Our target is the PTS lactose/cellobiose transporter subunit IIA from Lachnospiraceae.

Target sequence: MEGLELICFNIISSVGMAKSSYVEAMRAAAKGDYEESAAKMKEGDGYYSKGHDAHLELLSNEANGAELNAGVILMHAEDQMMAAETVRLMAEENIKLYRKIQELEGR

Starting binder, our first template: QRSARRRAKRERIAGIYEKANQIAEILYNNPDADPDELKEEVDELIELLEADDDDDDDVFAADLRFYLEALREAVERR

Computed backbone of the complex, before any changes:
């Protein structure tokens, strides 16, 4: 159980940073800085990938016979991964909106 | 300036996550670690987070607060 809790903590922190980076990407786009916006999206993807790799480690432990007991920390790690995916989706759509607004104003 | 304040808060949150991860690493990989010292370190991080309780970006502070409280509980189970 001890190693599984550490994996959950690593998931939570990694995807927490991913969410923060995706928010910064939207804020950069709001200022018209699309190069910084793309850099923050890539930064967020790097953090998310670390969380996803840690999550694969959990799945590997279960496949090797380790029983994953449902705990609050495991449930939280799972919901934070889904939250980061949702924020990423919203960031992509939000940035498209800022590009459209800039295009309409620049005319 | 609000951009500078946001950037500083994000860096502080990232630093707290990094320190909390180090504490978690010690907790789970060093069975001889002193749980009272680890608990004090977690309490200091909670204090640091609460000292920066402007309501801007509350969602990220709440996420980190949950992490720190869960980590403190894990230390206390020792």
């Amino acid at each position: 159980m001890e190693g599984l809790e550490l994996i959950c903590f690593n998931i939570i922190s990694s995807v927490g940073m991913a969410k923060s980076s995706y928010v910064e990407a939207m804020r950069a786009a709001a200022k018209g800085d699309y190069e910084e916006s793309a850099a923050k999206m890539k930064e967020g993807d790097g953090y998310y990938s670390k969380g996803h790799d840690a999550h694969l480690e959990l799945l590997s432990n279960e496949a090797n016979g380790a029983e994953l007991n449902a705990g609050v920390i495991l449930m939280h790690a799972e919901d934070q991964m889904m939250a980061a995916e949702t924020v990423r989706l919203m960031a992509e759509e939000n940035i498209k909106l800022y590009r459209k607004i800039q295009e309409l104003e620049g005319r | 300036q609000r951009s500078a304040r946001r950037r500083a808060k994000r860096e502080r949150i990232a630093g707290i996550y990094e320190k909390a991860n180090q504490i978690a690493e010690i907790l789970y990989n060093n069975p001889d670690a002193d749980p009272d010292e680890l608990k004090e370190e977690v309490d200091e991080l909670i204090e640091l987070l609460e000292a920066d309780d402007d309501d801007d970006d509350d969602v990220f502070a709440a996420d980190l607060r949950f992490y720190l409280e869960a980590l403190r509980e894990a230390v206390e189970r020792r």

Every structure and every binding outcome in this talk is computed from modelled complexes of the two proteins; none has been measured.

## Round 1: Arg7Lys/Tyr28Pro

Introducing Arg7Lys/Tyr28Pro into the binder is predicted to decrease its affinity for the target, by a large margin. The template stays. Both positions are on the binder's helix 1. Arg7 sits near the target's Lys31, a like charge, and lysine keeps that charge. Tyr28 hydrogen-bonds to the target's Glu5 and lies against Glu5, Leu6 and Phe9. The model finds no trustworthy pose for the variant, so its new contacts can't be read. Proline has neither tyrosine's ring nor its hydroxyl, which may be part of the cost.

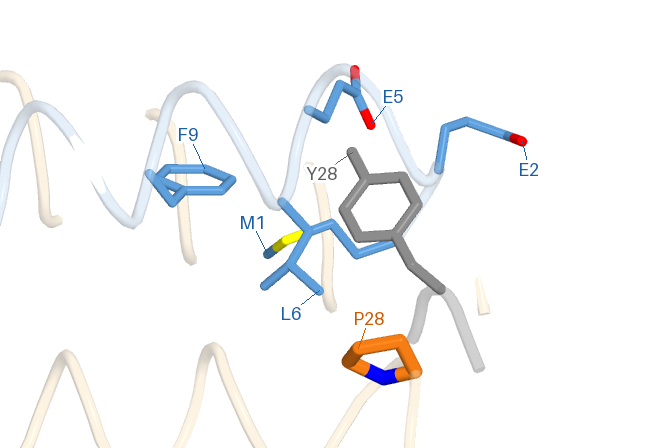
Close-up of Tyr28Pro, with the old side chain in gray, the new one in orange and target residues including Glu5, Leu6 and Phe9 in blue. Only one of the repeated predictions is pictured each time, with dashes for its possible hydrogen bonds; the discussion ignores those that don't recur across predictions.

## Round 2: Asn29Lys/Leu71Trp

The Asn29Lys/Leu71Trp variant of this binder is predicted to be a far weaker binder than the running best, so the template is unchanged. Asn29, on helix 1, only grazes the target's Leu6. Leu71, on helix 3, rests against the target's Phe9. Again no reliable pose emerges. Tryptophan is much larger than leucine and may not fit beside Phe9, but Lys29 could equally be to blame.

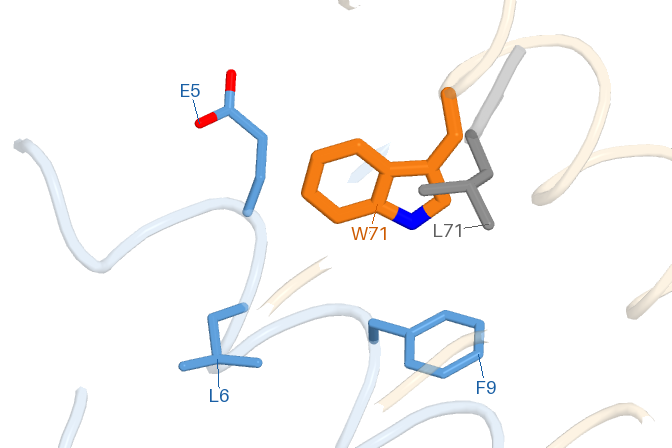
Close-up of Leu71Trp, with the target's Glu5, Leu6 and Phe9.

## Round 3: Glu25Arg/Leu71Arg

The Glu25Arg/Leu71Arg change is predicted to hurt binding badly, and we keep the template. Glu25, on helix 1, makes slight contact with the target's Leu6; Leu71 is the Phe9 neighbour we have just met. The model can't place this variant with confidence either. A plausible reason is that a charged arginine replaces a nonpolar side chain against Phe9, though the charge reversal at position 25 comes along with it.

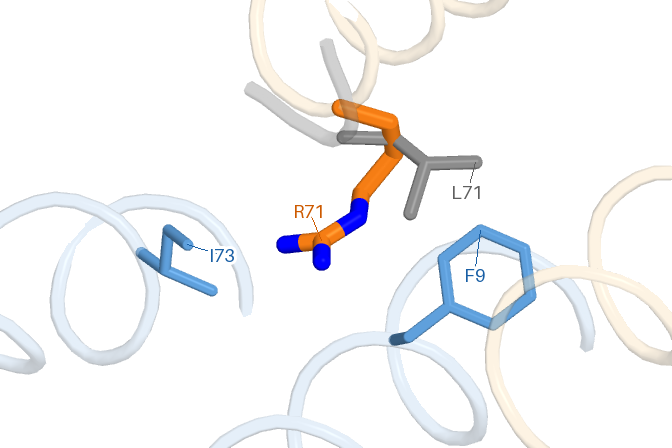
Close-up of Leu71Arg, with the target's Phe9 and Ile73.

## Round 4: Arg6Tyr/Ala70Leu/Leu71Met

In the Arg6Tyr/Ala70Leu/Leu71Met variant, the bond with the target is predicted to be about as strong as in the running best. The template isn't replaced. Tyr6, on helix 1, still covers the target's Arg27, now without a like charge beside it. On helix 3, Leu70 reaches beyond Phe9 to Val72, Ile73 and His76, while Met71 stays on Phe9. Both newcomers on helix 3 are nonpolar, which probably suits Phe9. Why the wider contact brings no predicted gain, the model doesn't show.

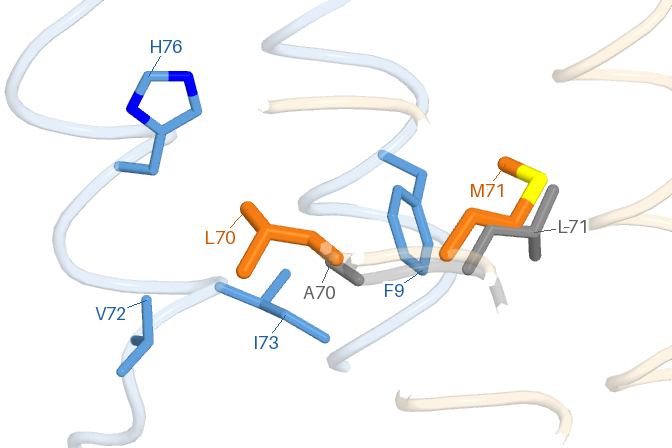
Close-up of Ala70Leu and Leu71Met, with the target's Phe9, Val72, Ile73 and His76.

## Round 5: Arg10Met/Asn21His

The predicted consequence of Arg10Met/Asn21His for complex formation with the target: roughly no difference. The template stands. On helix 1, Arg10 hydrogen-bonds to the target's Ser20, lies along Ser20 and Glu24, and sits near the like-charged Lys40. Met10 touches Val23 instead, and only its backbone bonds to Ser20. At position 21, the hydrogen bond moves from the target's Ser13 to its Asn10. Losing arginine's polar contacts may be offset by losing its repulsion with Lys40.

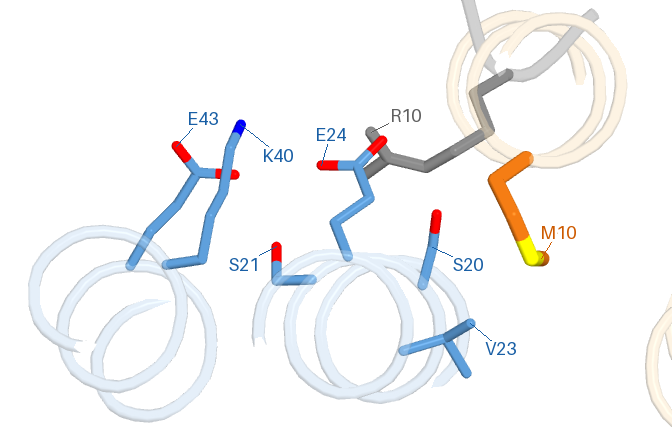
Close-up of Arg10Met, with target residues including Ser20, Val23, Glu24 and Lys40.

## Round 6: Ser3Asp/Arg10Lys

The binder with Ser3Asp/Arg10Lys should, by prediction, bind the target more avidly than the running best. It becomes the new template. Both positions are on helix 1. Ser3 hardly meets the target's Lys31, whereas Asp3 forms a salt bridge with it. Lys10 pairs with the target's Glu24 and Glu43 and hydrogen-bonds to Ser21, though Lys40 is still close by. The new pairings of opposite charge are a likely reason, but the two substitutions can't be separated.

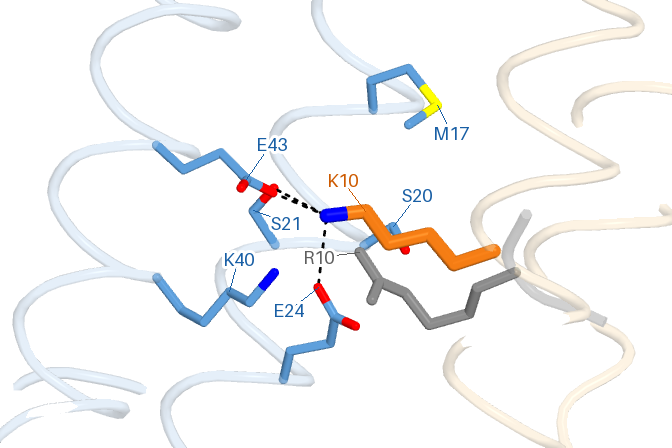
Close-up of Arg10Lys, with target residues including Ser21, Glu24, Lys40 and Glu43.

## Round 7: Glu11Arg/Tyr67Phe

Introducing Glu11Arg/Tyr67Phe into the binder is predicted to decrease its affinity for the target. The template holds. Position 11, on helix 1, has no steady target contact before or after. On helix 3, Phe67 covers the same target residues as Tyr67 did: Phe9, Ile12 and Ser13. A few light contacts even appear elsewhere. The listed contacts simply don't explain this loss.

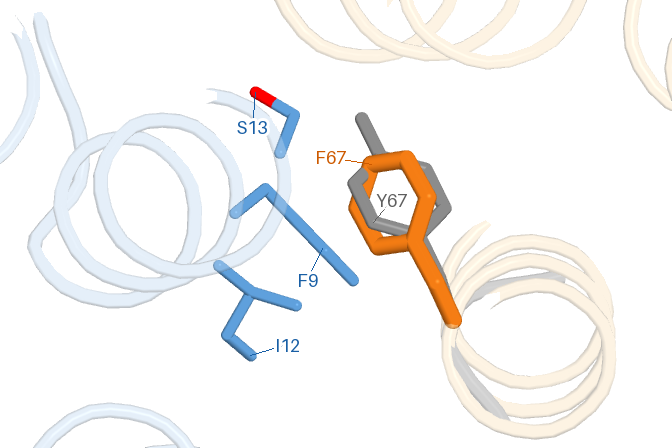
Close-up of Tyr67Phe, with the target's Phe9, Ile12 and Ser13.

## Round 8: Lys10Ser/Phe66Ile

The Lys10Ser/Phe66Ile variant of this binder is predicted to be a stronger binder than the running best, and it is carried forward. Ser10 gives up the salt bridges to the target's Glu24 and Glu43, keeping a hydrogen bond to Glu24 and a backbone one to Ser20. On helix 3, Phe66 lies against the target's Val72 and His76; the smaller Ile66 keeps only His76. Asp3 also loses its salt bridge with Lys31. So the gain comes despite fewer charge pairs. Relief from the positive charge of Lys40 may contribute.

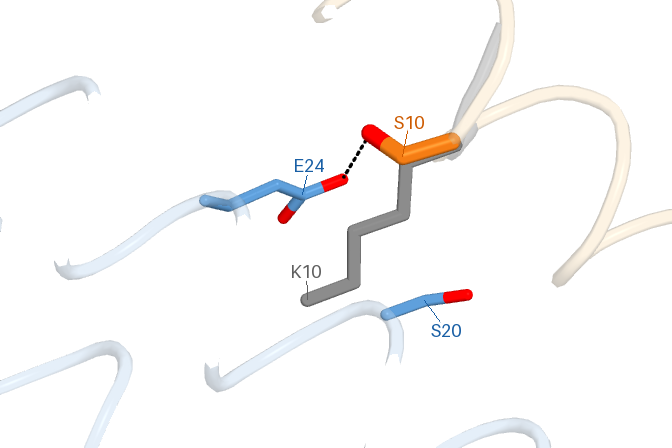
Close-up of Lys10Ser, with the old binder laid onto the new pose and the target's Ser20 and Glu24 drawn.

## Round 9: Ala14Lys/Phe60Val/Ala70Phe

The Ala14Lys/Phe60Val/Ala70Phe change is predicted to help binding, and this variant becomes the template. On helix 1, Ala14 has little contact, but Lys14 forms salt bridges with the target's Glu24 and Glu43, hydrogen-bonds to Ser21 and lies against Met17 and Tyr47. On helix 3, Val60 is smaller than Phe60 and touches only Ser20. Phe70 extends from Phe9 to Val72, Ile73 and His76. Lysine's attraction to the two glutamates is a reasonable part of the explanation, but three substitutions share the credit.

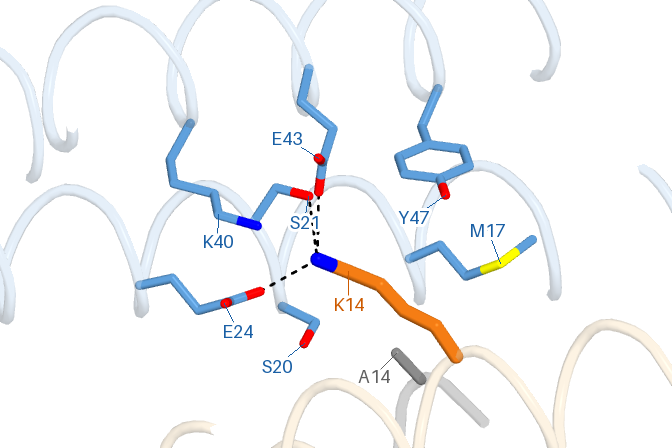
Close-up of Ala14Lys, with target residues including Met17, Ser21, Glu24, Glu43 and Tyr47.

## Round 10: Asn29Met/Asp63Pro/Tyr67Ile

In the Asn29Met/Asp63Pro/Tyr67Ile variant, the bond with the target is predicted to be far weaker than in the running best. The template remains. Met29 settles on the target's Leu6. On helix 3, Asp63 loses its salt bridge with the target's Lys19, and Pro63 touches Gln80 instead. Ile67 keeps Phe9 and Ile12 but not Ser13. Losing the negative charge opposite Lys19 is one likely cost, though the trio can't be untangled.

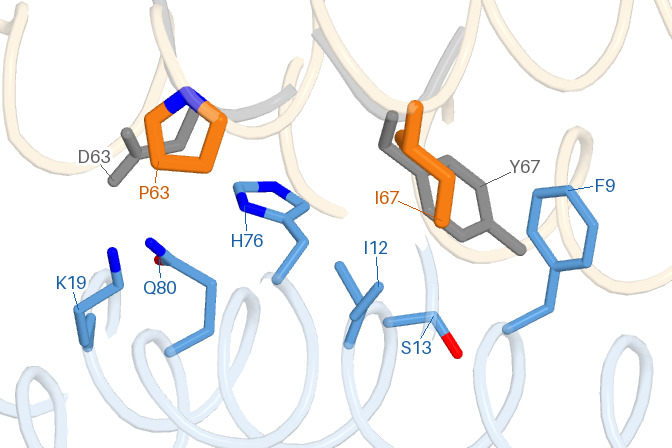
Close-up of Tyr67Ile and Asp63Pro, with target residues including Phe9, Ser13, Lys19 and Gln80.

## Round 11: Lys14Pro/Tyr67Lys

The predicted consequence of Lys14Pro/Tyr67Lys for complex formation with the target: a large loss. We stay with the template. Pro14 drops the salt bridges to Glu24 and Glu43 and just brushes Met17 and Tyr47. Lys67 leaves Phe9, hydrogen-bonds to the target's Gln80 and comes near Lys19, a like charge. The whole pose shifts as well. Lost attraction at 14 and new repulsion at 67 may both matter.

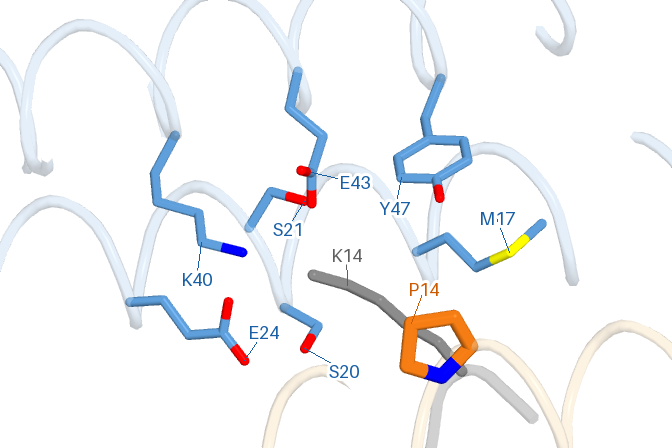
Close-up of Lys14Pro, with target residues including Met17, Glu24, Glu43 and Tyr47.

## Round 12: Ser10Gln/Ala24Glu/Glu25Arg

The binder with Ser10Gln/Ala24Glu/Glu25Arg should, by prediction, bind the target far less avidly than the running best. The template is kept. All three positions are on helix 1. Gln10 still rests on the target's Glu24. Glu24 of the binder replaces an alanine that lies on the target's Phe9, and now touches Leu6 too. Arg25 loses the Leu6 contact. A charged side chain against nonpolar Phe9 and Leu6 is a possible reason, but no single substitution can be blamed.

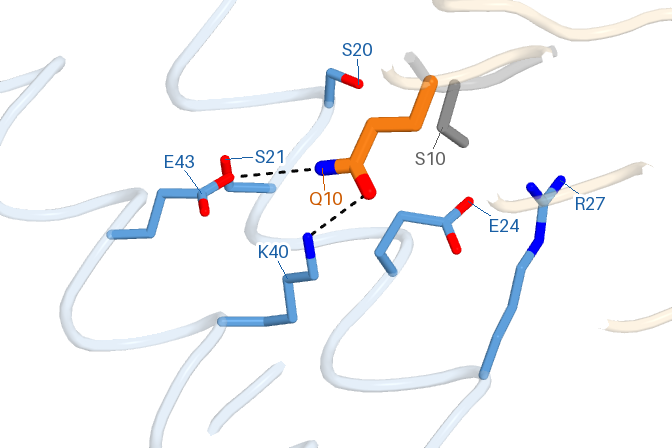
Close-up of Ser10Gln, with target residues including Ser20, Glu24, Arg27 and Lys40.

## Round 13: Glu18Val/Asn21Asp/Ala24Pro

Introducing Glu18Val/Asn21Asp/Ala24Pro into the binder is predicted to leave its affinity for the target about unchanged, and the template with it. On helix 1, Val18 has less contact with the target's Met17 than Glu18 did. Asp21 keeps the hydrogen bond to Ser13 but loses the one to Asn10. Pro24 still lies on Phe9. Keeping a small nonpolar side chain there may help the variant hold level.

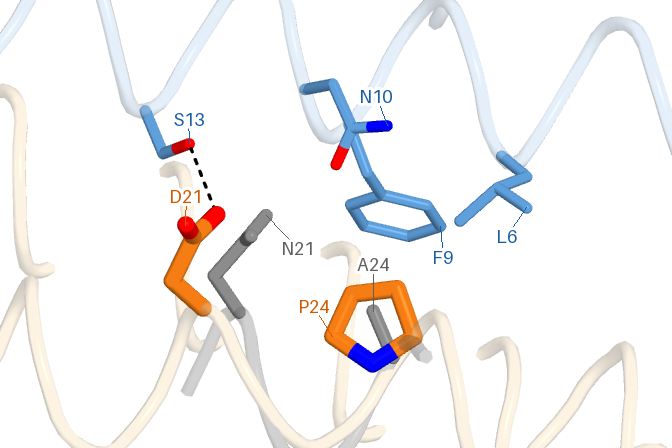
Close-up of Asn21Asp and Ala24Pro, with the target's Leu6, Phe9, Asn10 and Ser13.

## Round 14: Ala24Asn/Val60Phe

The Ala24Asn/Val60Phe variant of this binder is predicted to be a far weaker binder than the running best. The template stays put. Asn24 touches the target's Leu6 as well as Phe9. Phe60 spreads from Ser20 to Lys19 and Val23. Meanwhile, Asn21 loses its hydrogen bond to Asn10, and Glu18 and Glu25 lose contacts. Polar asparagine may suit Phe9 poorly, but the contacts don't account for so large a drop.

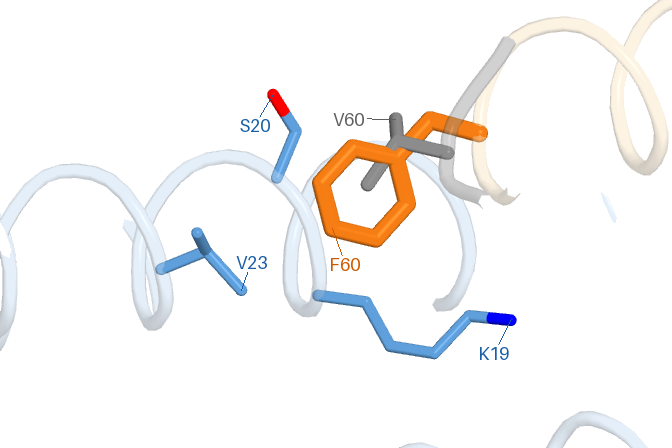
Close-up of Val60Phe, with the target's Lys19, Ser20 and Val23.

## Round 15: Tyr17Leu/Asn29Lys

The Tyr17Leu/Asn29Lys change is predicted to hurt binding badly, so the template survives. On helix 1, Leu17 touches the same target residues as Tyr17: Ser13, Gly16 and Met17. Lys29 now rests against Leu6, and Lys14 loses its contact with Tyr47. A charged lysine beside nonpolar Leu6 is one possible reason; the missing tyrosine ring is another.

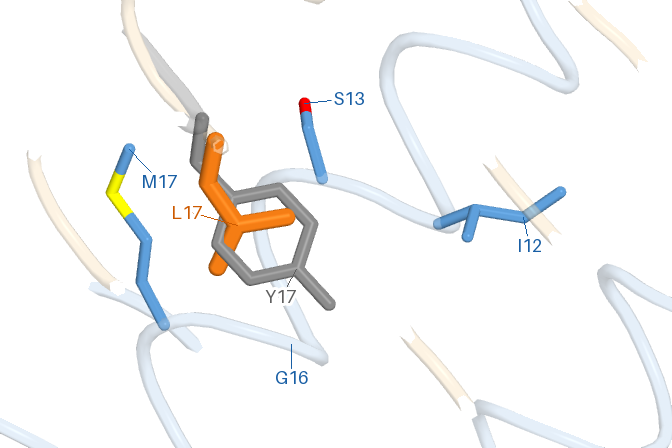
Close-up of Tyr17Leu, with the target's Ile12, Ser13, Gly16 and Met17.

## Round 16: Ala24Leu/Ile66Leu/Phe70Lys

In the Ala24Leu/Ile66Leu/Phe70Lys variant, the bond with the target is predicted to be weaker than in the running best. The template is retained. Leu24 adds Leu6 to its Phe9 contact, and Leu66 stays on His76. Lys70 keeps Phe9, Ile73 and His76 but loses Val72. Putting a charge where Phe70 met a largely nonpolar patch is a likely cost, though the other two substitutions may share it.

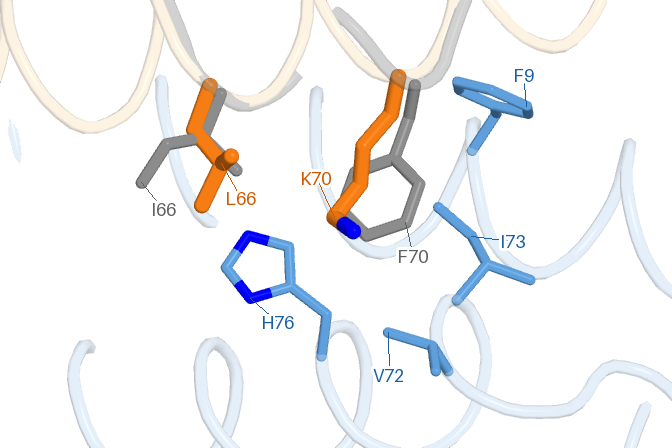
Close-up of Phe70Lys and Ile66Leu, with the target's Phe9, Val72, Ile73 and His76.

## Round 17: Glu25Gln/Tyr67Ala

The predicted consequence of Glu25Gln/Tyr67Ala for complex formation with the target: about no difference. The template is not replaced. Gln25 makes only passing contact with Leu6 and Asn10. Ala67 does little more than skim Phe9 and Ile12, and loses Ser13. Asn21 also gives up its bond to Asn10. The contacts don't explain why so much lost surface costs so little.

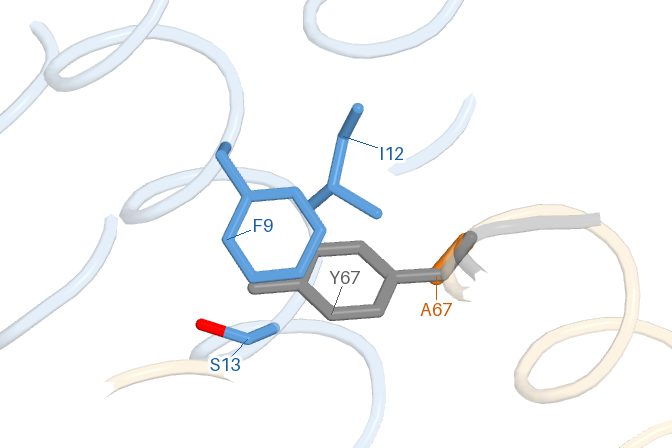
Close-up of Tyr67Ala, with the target's Phe9, Ile12 and Ser13.

## What this target wants

The best design is the template set in round 9, predicted to bind far better than the start. It carries Ser3Asp, Arg10Ser, Ala14Lys, Phe60Val, Phe66Ile and Ala70Phe.

Final binder: QRDARRRAKSERIKGIYEKANQIAEILYNNPDADPDELKEEVDELIELLEADDDDDDDVVAADLRIYLEFLREAVERR

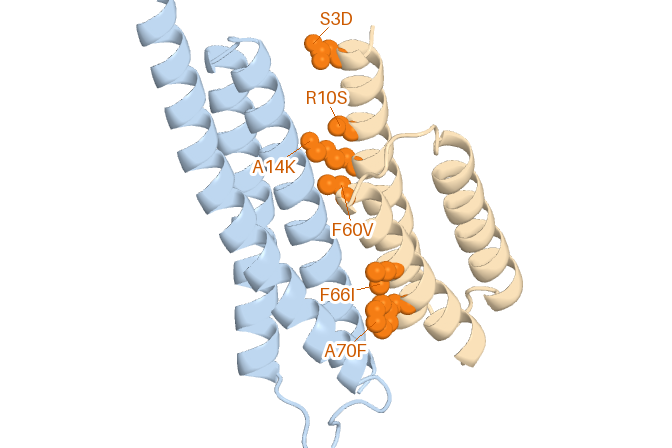
The whole final complex, with the target in pale blue, the binder in pale orange and the side chains that differ from the start as orange spheres.

The predictions favor two kinds of contact. Around the target's Phe9, they favor nonpolar side chains on helix 3: phenylalanine at 70, and leucine or methionine at 71. Arginine or tryptophan at 71, and lysine at 70, each came with a loss. On helix 1, position 24 seems to want something small and nonpolar, alanine or proline, and Tyr28 is best left alone.

The second kind is charge. Lysine at 14 faces Glu24 and Glu43, and aspartate at 63 faces Lys19; variants losing either were predicted far weaker. Serine at 10 sits well beside that lysine, and valine at 60 and isoleucine at 66 belong to the best set.

Some lessons stay soft, because substitutions arrived together. Every change at Asn29 coincided with a large predicted loss, as did arginine at 25. Tyr67 is puzzling: phenylalanine, isoleucine and lysine came with losses, yet alanine did not. What the predictions advise against most clearly is placing charge on the Phe9 patch.